Engineer: The target is DinB, a DNA damage-inducible protein from an unclassified Chryseobacterium, possibly just one domain of it: MTDFQKYIQRYLDVIPSADWKSEMEVWGERTTQLYQKLSGKEGDFAYAPGKWTLKEVLQHLIDSERIFAYRALRFSRKDKTPLPGWDETMYGETYLLNNRSVESLVDEFKSLRKSHVLFFKHLTEGQLAETGIANGNAISVKTLGQLIVGHNIHHLNVIKERYLPILKQTS

The starting nanobody, numbered sequentially along its chain, is: EVQLVESGGGLVQAGESLRLSCAASGSLRGAYFLGWYRQPPGKQREGVAAIYGPDDEDYAESVKGRFAISKANAKNTVYLQMNSLRPEDTAVYYCKVGKGSGEYWGQGTQVTVSS

Modelled complex:
């Protein structure tokens, strides 16, 4: 496997079943439930200097899902225009979330996920098989949908492993 | 195209530390893979440490807890902090970057750990 294929596979491997469309809805709800339990103060928590706050992690999930779904939309329409990559760190440096509540971010996330659950639900198998070039690498519409799920799960695992234990100790 | 130049290698005694640097000729922003490989004498090149994304690092079992990979985007540099070095860590260390359609390698830096 190429390094790009290994990068993709790391996210696909955390998806707990072959029914990734159902997992997209399930893990959207689990993300919502996790964030709804946070106080406003906990939303501003980062587990170490230079790390994202919990609000910033959610904004990152929202941004990444928009990009993956945008690519999936274009490729599902047989649009072969090569699409650029993006820099997650640079986007994170632009986040200004002081005036955004956790509830506001959750509302945006829920709306986005509902839109994408419907989008992928109504694609044919032929549309799911369509490929295009993103960040110089071939990828299918199906794999982009799976990335939304796997990337979501990856960050929930990071939150559970690195953020939540510290919050429990300090609350 | 990205050119990579490693530095910081050398001869050290077991138990000492070294920090390797990998300077890139272009931006490391947007890379999906930043990593260090090594080739011990008479053996195949093997993975040591990698960054796949935010909070997504991986290490070879033989170096877990001793080595730490990091990056400085402002300096276009990837680092490998190597602590508690052992003679079996003796190798040529290579930086690798995966960005866009390309996979780029440095020329390597020698690390020799004497007992």
């Amino acid at each position: 496997m190429t390094d790009f294929q290994k990068y993709i596979q790391r996210y696909l491997d955390v998806i707990p079943s072959a029914d990734w469309k159902s997992e997209m809805e399930v893990w959207g709800e689990r993300t919502t439930q996790l964030y709804q339990k946070l106080s406003g103060k906990e939303g501003d928590f980062a587990y170490a200097p230079g790390k994202w706050t919990l609000k910033e992690v959610l904004q990152h999930l929202i941004d990444s899902e928009r990009i993956f779904a945008y690519r999936a939309l274009r490729f599902s329409r047989k649009d072969k225009t090569p699409l650029p990559g993006w820099d997650e760190t640079m986007y994170g440096e632009t986040y200004l979330l002081n005036n955004r509540s956790v509830e506001s971010l959750v509302d945006e996330f829920k709306s986005l996920r509902k839109s994408h659950v419907l989008f992928f639900k109504h694609l044919t198998e032929g549309q799911l098989a369509e490929t295009g070039i993103a960040n110089g690498n071939a990828i299918s519409v199906k794999t982009l949908g799976q990335l939304i799920v796997g990337h979501n799960i990856h960050h929930l695992n990071v939150i559970k492993e690195r953020y939540l234990p510290i919050l429990k100790q300090t609350s | 195209e990205v050119q990579l130049v490693e530095s910081g290698g050398g001869l050290v005694q077991a138990g000492e530390s070294l920090r390797l640097s990998c300077a890139a000729s272009g931006s490391l922003r947007g890379a999906y893979f930043l990593g260090w490989y090594r080739q011990p004498p008479g053996k195949q090149r093997e993975g040591v440490a990698a960054i796949y994304g935010p909070d997504d690092e991986d290490y070879a079992e033989s170096v877990k807890g001793r080595f730490a990979i990091s990056k400085a985007n402002a300096k276009n540099t990837v680092y490998l902090q190597m602590n508690s070095l052992r003679p079996e860590d003796t190798a040529v260390y290579y930086c690798k970057v995966g960005k866009g359609s390309g996979e780029y390698w440095g020329q390597g830096t020698q690390v020799t750990v004497s007992s």

What is the site?

Analyst: It spans the target's helical Asp3, Phe4, Tyr7 and Arg10, with nearby helices and loops. Structures and binding outcomes here are all computed, not measured. Each trial is compared with the parent sequence, the best design so far.

Engineer: Does Y52I/P54R/D56Q/D58L favour or disfavour binding?

Analyst: It strongly disfavours predicted binding, leaving no reliable pose. In the parent's CDR2, Tyr52 packs on target Tyr7 and Arg10, Pro54 on target Trp52 and Glu88, and both aspartates pair with Arg10. Losing those charges plausibly contributes.

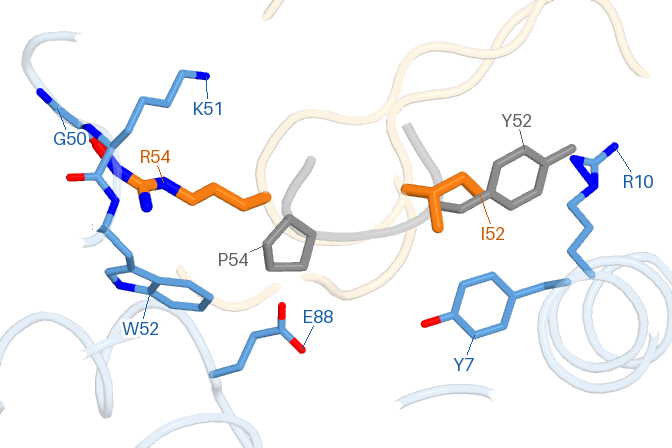
P54R and Y52I near target Tyr7, Arg10 and Trp52, with old side chains gray, new ones orange and target residues blue. Each close-up shows one of several predicted models, with close polar atoms joined by dashes; the description keeps to bonds found in a majority of the models.

Engineer: Up, down or flat after D55T?

Analyst: Down, in the prediction, with the pose uncertain. Binder Asp55 bridges to target Lys51 and Arg162 and hydrogen-bonds to Tyr47. Neutral threonine cannot form those salt bridges, the likely cost.

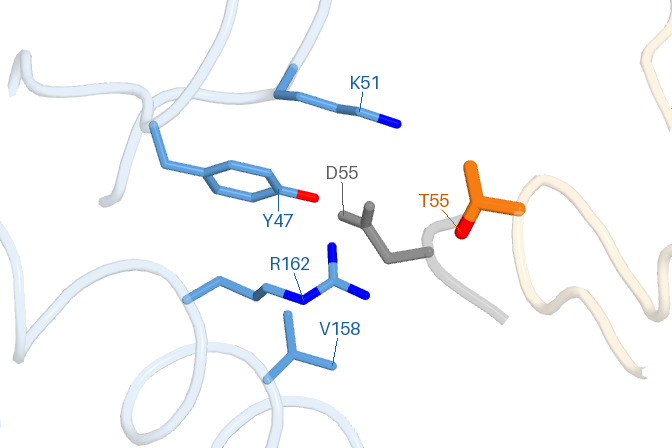
D55T with target Tyr47, Lys51 and Arg162.

Engineer: Where does G30A/F33L stand against the parent sequence?

Analyst: Predicted about level, so it is not kept. In CDR1, Ala30 packs on target Asp87, which glycine only grazes, and Leu33 replaces phenylalanine against target Asp3.

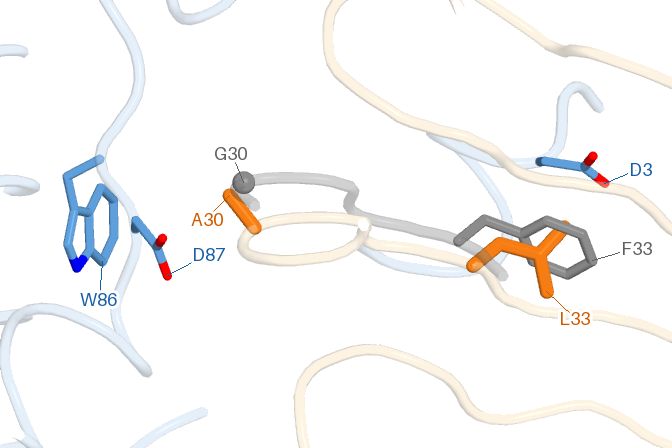
G30A and F33L with target Asp3, Trp86 and Asp87.

Engineer: Does P54Y/D55W/G100Q/E103N help or hurt?

Analyst: It hurts predicted binding greatly, and no dependable pose emerges. It removes binder Asp55's salt bridges and alters CDR3's Gly100 and Glu103, which hydrogen-bond to target Asn137 and the Asp3 backbone respectively. Blame cannot be divided.

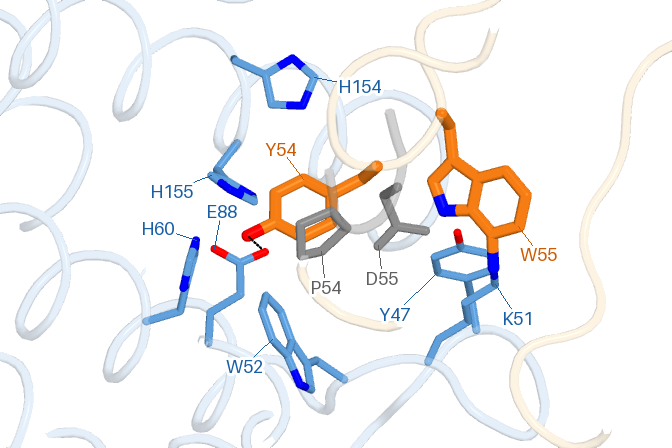
P54Y and D55W near target Lys51, Trp52 and Glu88.

Engineer: Which way does G30K/D56Q move binding?

Analyst: Down, as modelled, without a settled pose. Binder Gly30 makes little contact, while Asp56 pairs with target Arg10 and packs on His154. Glutamine's missing charge may matter.

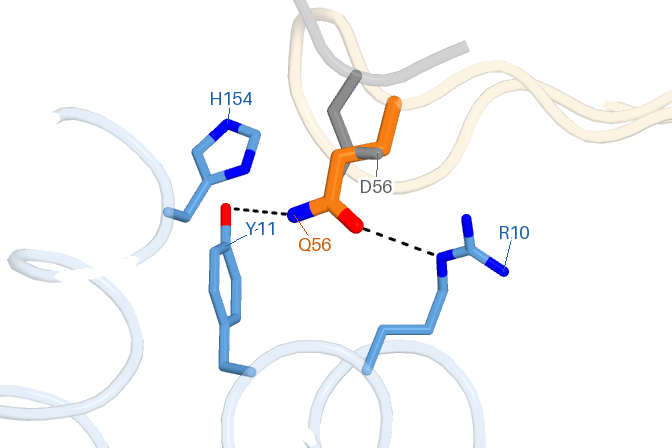
D56Q with target Arg10 and His154.

Engineer: How does G30E/G100R compare?

Analyst: Predicted far behind, and its placement is unclear. Glutamate may be repelled by target Asp87, and arginine may crowd the backbone bond from binder Gly100 to target Asn137.

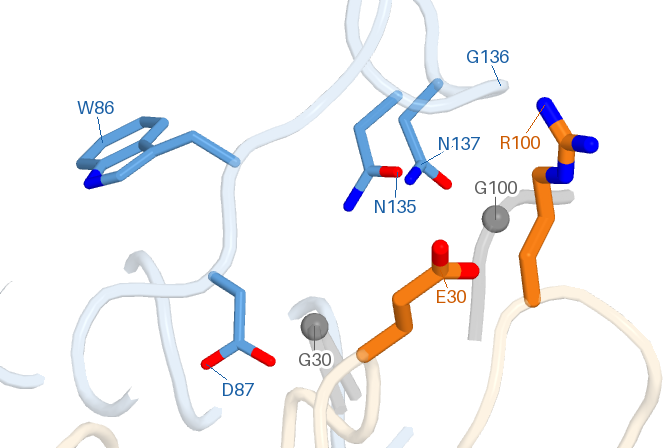
G100R and G30E near target Asp87 and Asn137.

Engineer: Is Y52Q/D55I/S101T/E103Y favourable?

Analyst: It is strongly unfavourable in the prediction, with no trustworthy pose. The binder gives up Tyr52's ring and Asp55's charge, and changes Ser101 and Glu103, which touch target Gly136 and Asp3. Any could contribute.

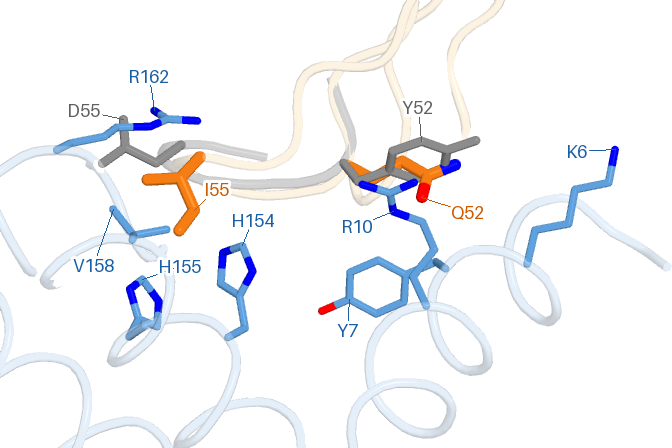
D55I and Y52Q laid onto the parent's pose, near target Tyr7, Arg10 and Arg162.

Engineer: Up, down or flat for G30S/K96Y/G100F/E103D?

Analyst: Predicted far down, with the pose unresolved. Tyrosine cannot reproduce binder Lys96's salt bridge to target Asp3, and the mutations at 100 and 103 may disturb CDR3's hydrogen bonds.

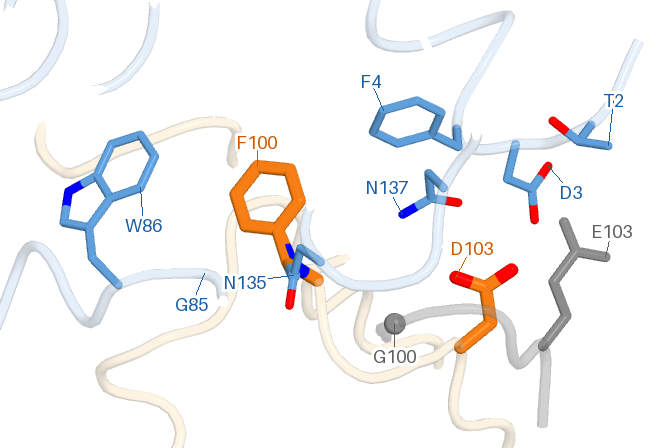
G100F and E103D near target Asp3 and Asn137.

Engineer: Where does Y52F/G100A stand?

Analyst: Far behind in predicted binding, with no convincing pose. The binder only loses a hydroxyl near target Tyr7 and Arg10 and gains a methyl near Asn137. Perhaps CDR3 needs glycine's backbone freedom, but neither mutation is isolated.

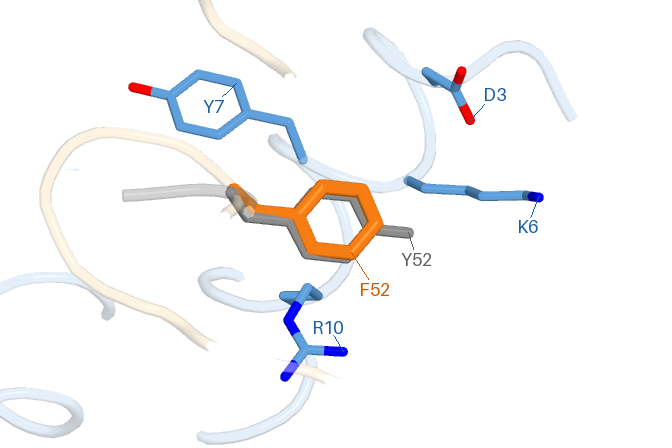
Y52F with target Tyr7 and Arg10.

Engineer: Does D56T/G100Y favour binding?

Analyst: It heavily disfavours predicted binding, leaving the pose in doubt. Threonine forfeits the salt bridge to target Arg10, while tyrosine adds bulk where glycine meets target Asn137.

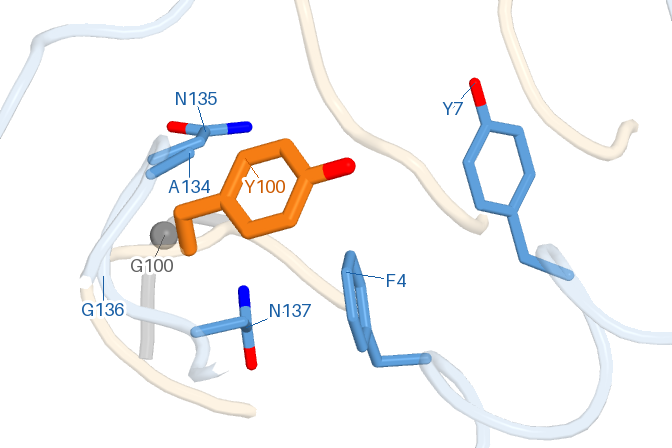
G100Y laid onto the parent's pose, near target Gly136 and Asn137.

Engineer: Up, down or flat with Y32R/G100N?

Analyst: Predicted down, with no firm pose. Binder Tyr32 packs on target Asp3, Phe4 and Tyr7, a largely aromatic patch that may suit arginine poorly. Replacing binder Gly100 confounds that reading.

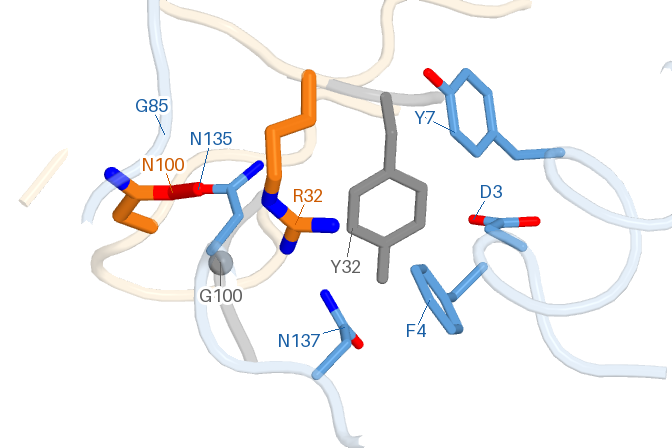
Y32R and G100N near target Phe4, Tyr7 and Asn137.

Engineer: Where does E57D stand?

Analyst: About level in the prediction, and not kept. Either acid only brushes target Arg10 and Arg162, so shortening it probably changes little.

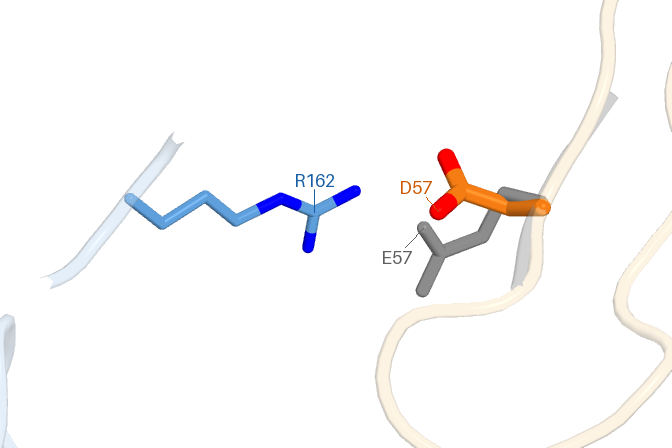
E57D with target Arg162.

Engineer: Does Y52W favour or disfavour binding?

Analyst: It favours predicted binding and becomes the parent sequence. Tryptophan keeps tyrosine's packing on target Tyr7 and Arg10 and adds Lys6. Its broader ring probably covers more of this helix, including the long, partly nonpolar basic side chains.

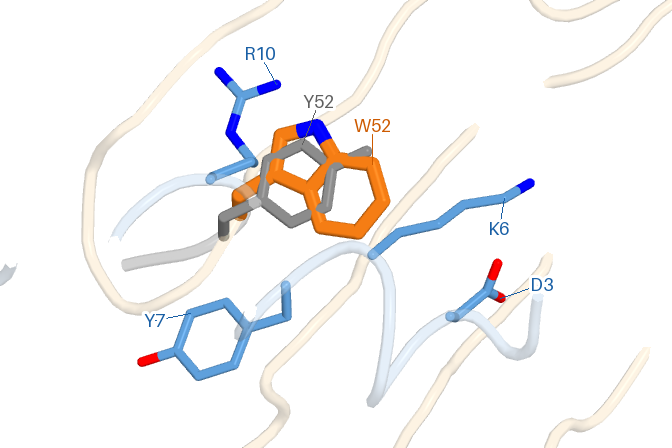
Y52W with target Lys6, Tyr7 and Arg10.

Engineer: Up, down or flat after L28I/G30I/Y32F/W52F?

Analyst: Down, as computed. Binder position 28 stays out of steady contact, Ile30 packs on target Asp87, and both phenylalanines keep their predecessors' partners. The contacts don't explain the drop, though the smaller ring at 52 is a suspect.

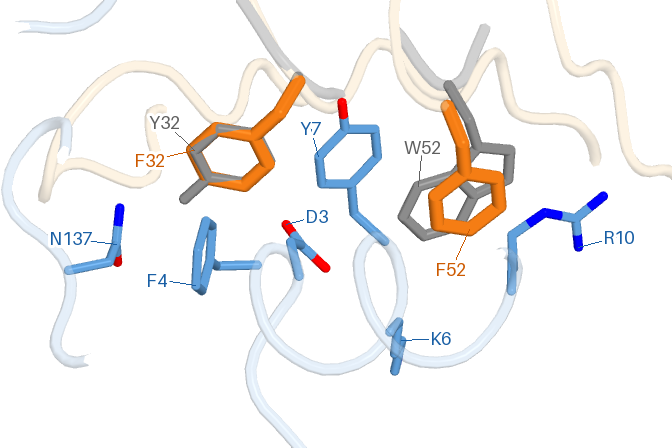
Y32F and W52F near target Phe4, Tyr7 and Arg10.

Engineer: How does Y32F/F33L compare with the parent sequence?

Analyst: Predicted ahead, and both mutations carry forward. Binder Phe32 still packs on target Asp3, Phe4 and Tyr7, and Leu33 on Asp3, while binder Asp58 gains packing on target Arg10. A subtly better fit is possible, but neither mutation earns individual credit.

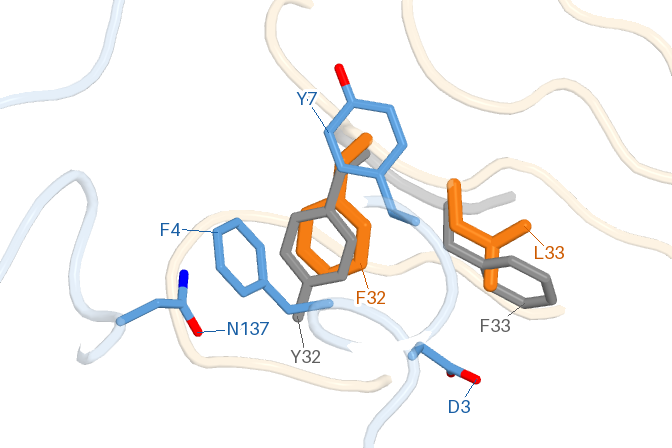
Y32F and F33L with target Asp3, Phe4 and Tyr7.

Engineer: Does G30E/D58L/S101D/E103S help or hurt?

Analyst: It hurts predicted binding badly, with no credible pose. Leucine cannot form Asp58's salt bridge to target Arg10, serine may not reach the target's Asp3 backbone, and new acids arrive near target Asp87 and Gly136.

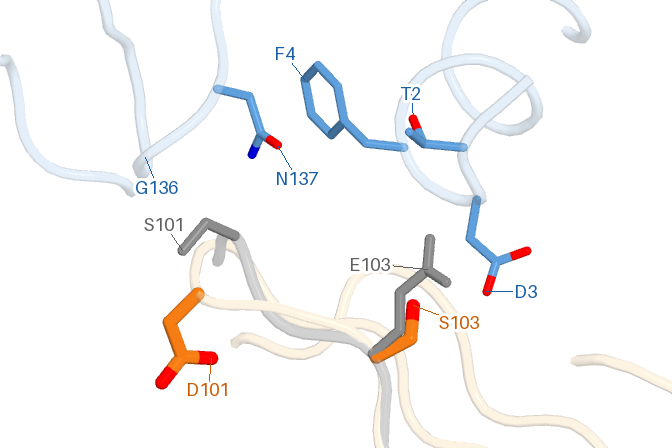
E103S and S101D laid onto the parent's pose, near target Asp3 and Gly136.

Engineer: Up, down or flat for P54Y/E57L/D58E/G98S?

Analyst: Predicted up, and all four join the parent sequence. Binder Tyr54 packs on target Trp52, whereas proline lay against Glu88. Leu57 grazes target Arg10, and Glu58 preserves the salt bridge there. Binder Ser98 hydrogen-bonds to target Asp3, where glycine had no steady contact. The aromatic pairing and new bond are plausible contributors.

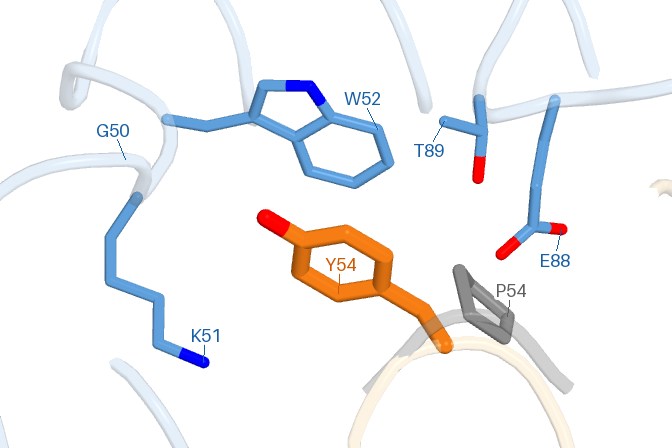
P54Y with target Trp52 and Glu88.

Engineer: Where does L33F/L34V/W52F/Y54P stand?

Analyst: Predicted far behind. Binder Phe33 and Phe52 keep the same partners and position 34 has no steady contact, but Pro54 loses target Trp52. Binder Asp56 trades packing on target His154 for Arg10, Arg29 loses its bridge to target Asp87, and Glu103 its bond to the target's Asp3 backbone, suggesting a shifted interface.

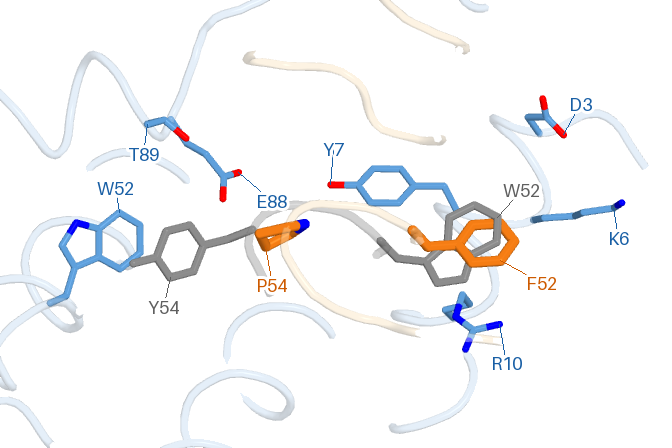
W52F and Y54P near target Tyr7, Arg10 and Trp52.

Engineer: Which design is best overall?

Analyst: The one carrying Y32F/F33L/Y52W/P54Y/E57L/D58E/G98S, with a confidently modelled interface and predicted binding far better than the start: EVQLVESGGGLVQAGESLRLSCAASGSLRGAFLLGWYRQPPGKQREGVAAIWGYDDLEYAESVKGRFAISKANAKNTVYLQMNSLRPEDTAVYYCKVSKGSGEYWGQGTQVTVSS

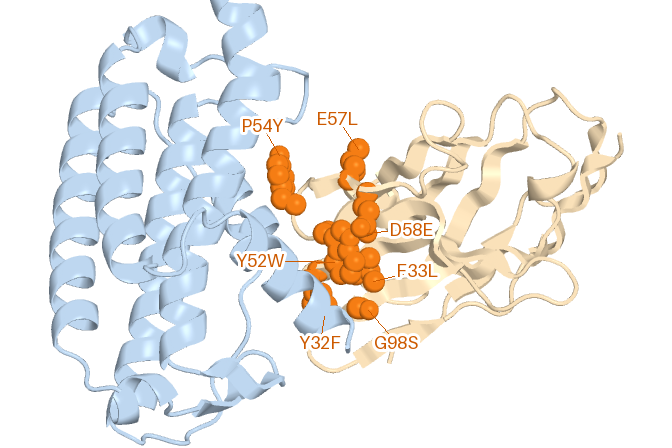
The final complex, target pale blue and binder pale orange, with side chains that differ from the start as orange spheres.

Engineer: What does this target want from a binder?

Analyst: The predictions favour aromatic packing flanked by complementary charges. Binder Phe32 and Trp52 cover the helix around target Tyr7, and binder Tyr54 meets target Trp52. Acids at binder 56 and 58 pair with target Arg10, and binder Arg29 with target Asp87 and Glu93. Target Asp3 takes a salt bridge from binder Lys96, hydrogen bonds from Ser98 and Glu103, and packing from Leu33.

They argue against shrinking the ring at binder 52, neutralising the acids at 56 and 58, or replacing Gly100, though that evidence comes from combined mutations. Changing binder Asp55 to threonine alone lowers predicted binding, so it is best kept too, although its starting contacts do not feature in the final interface.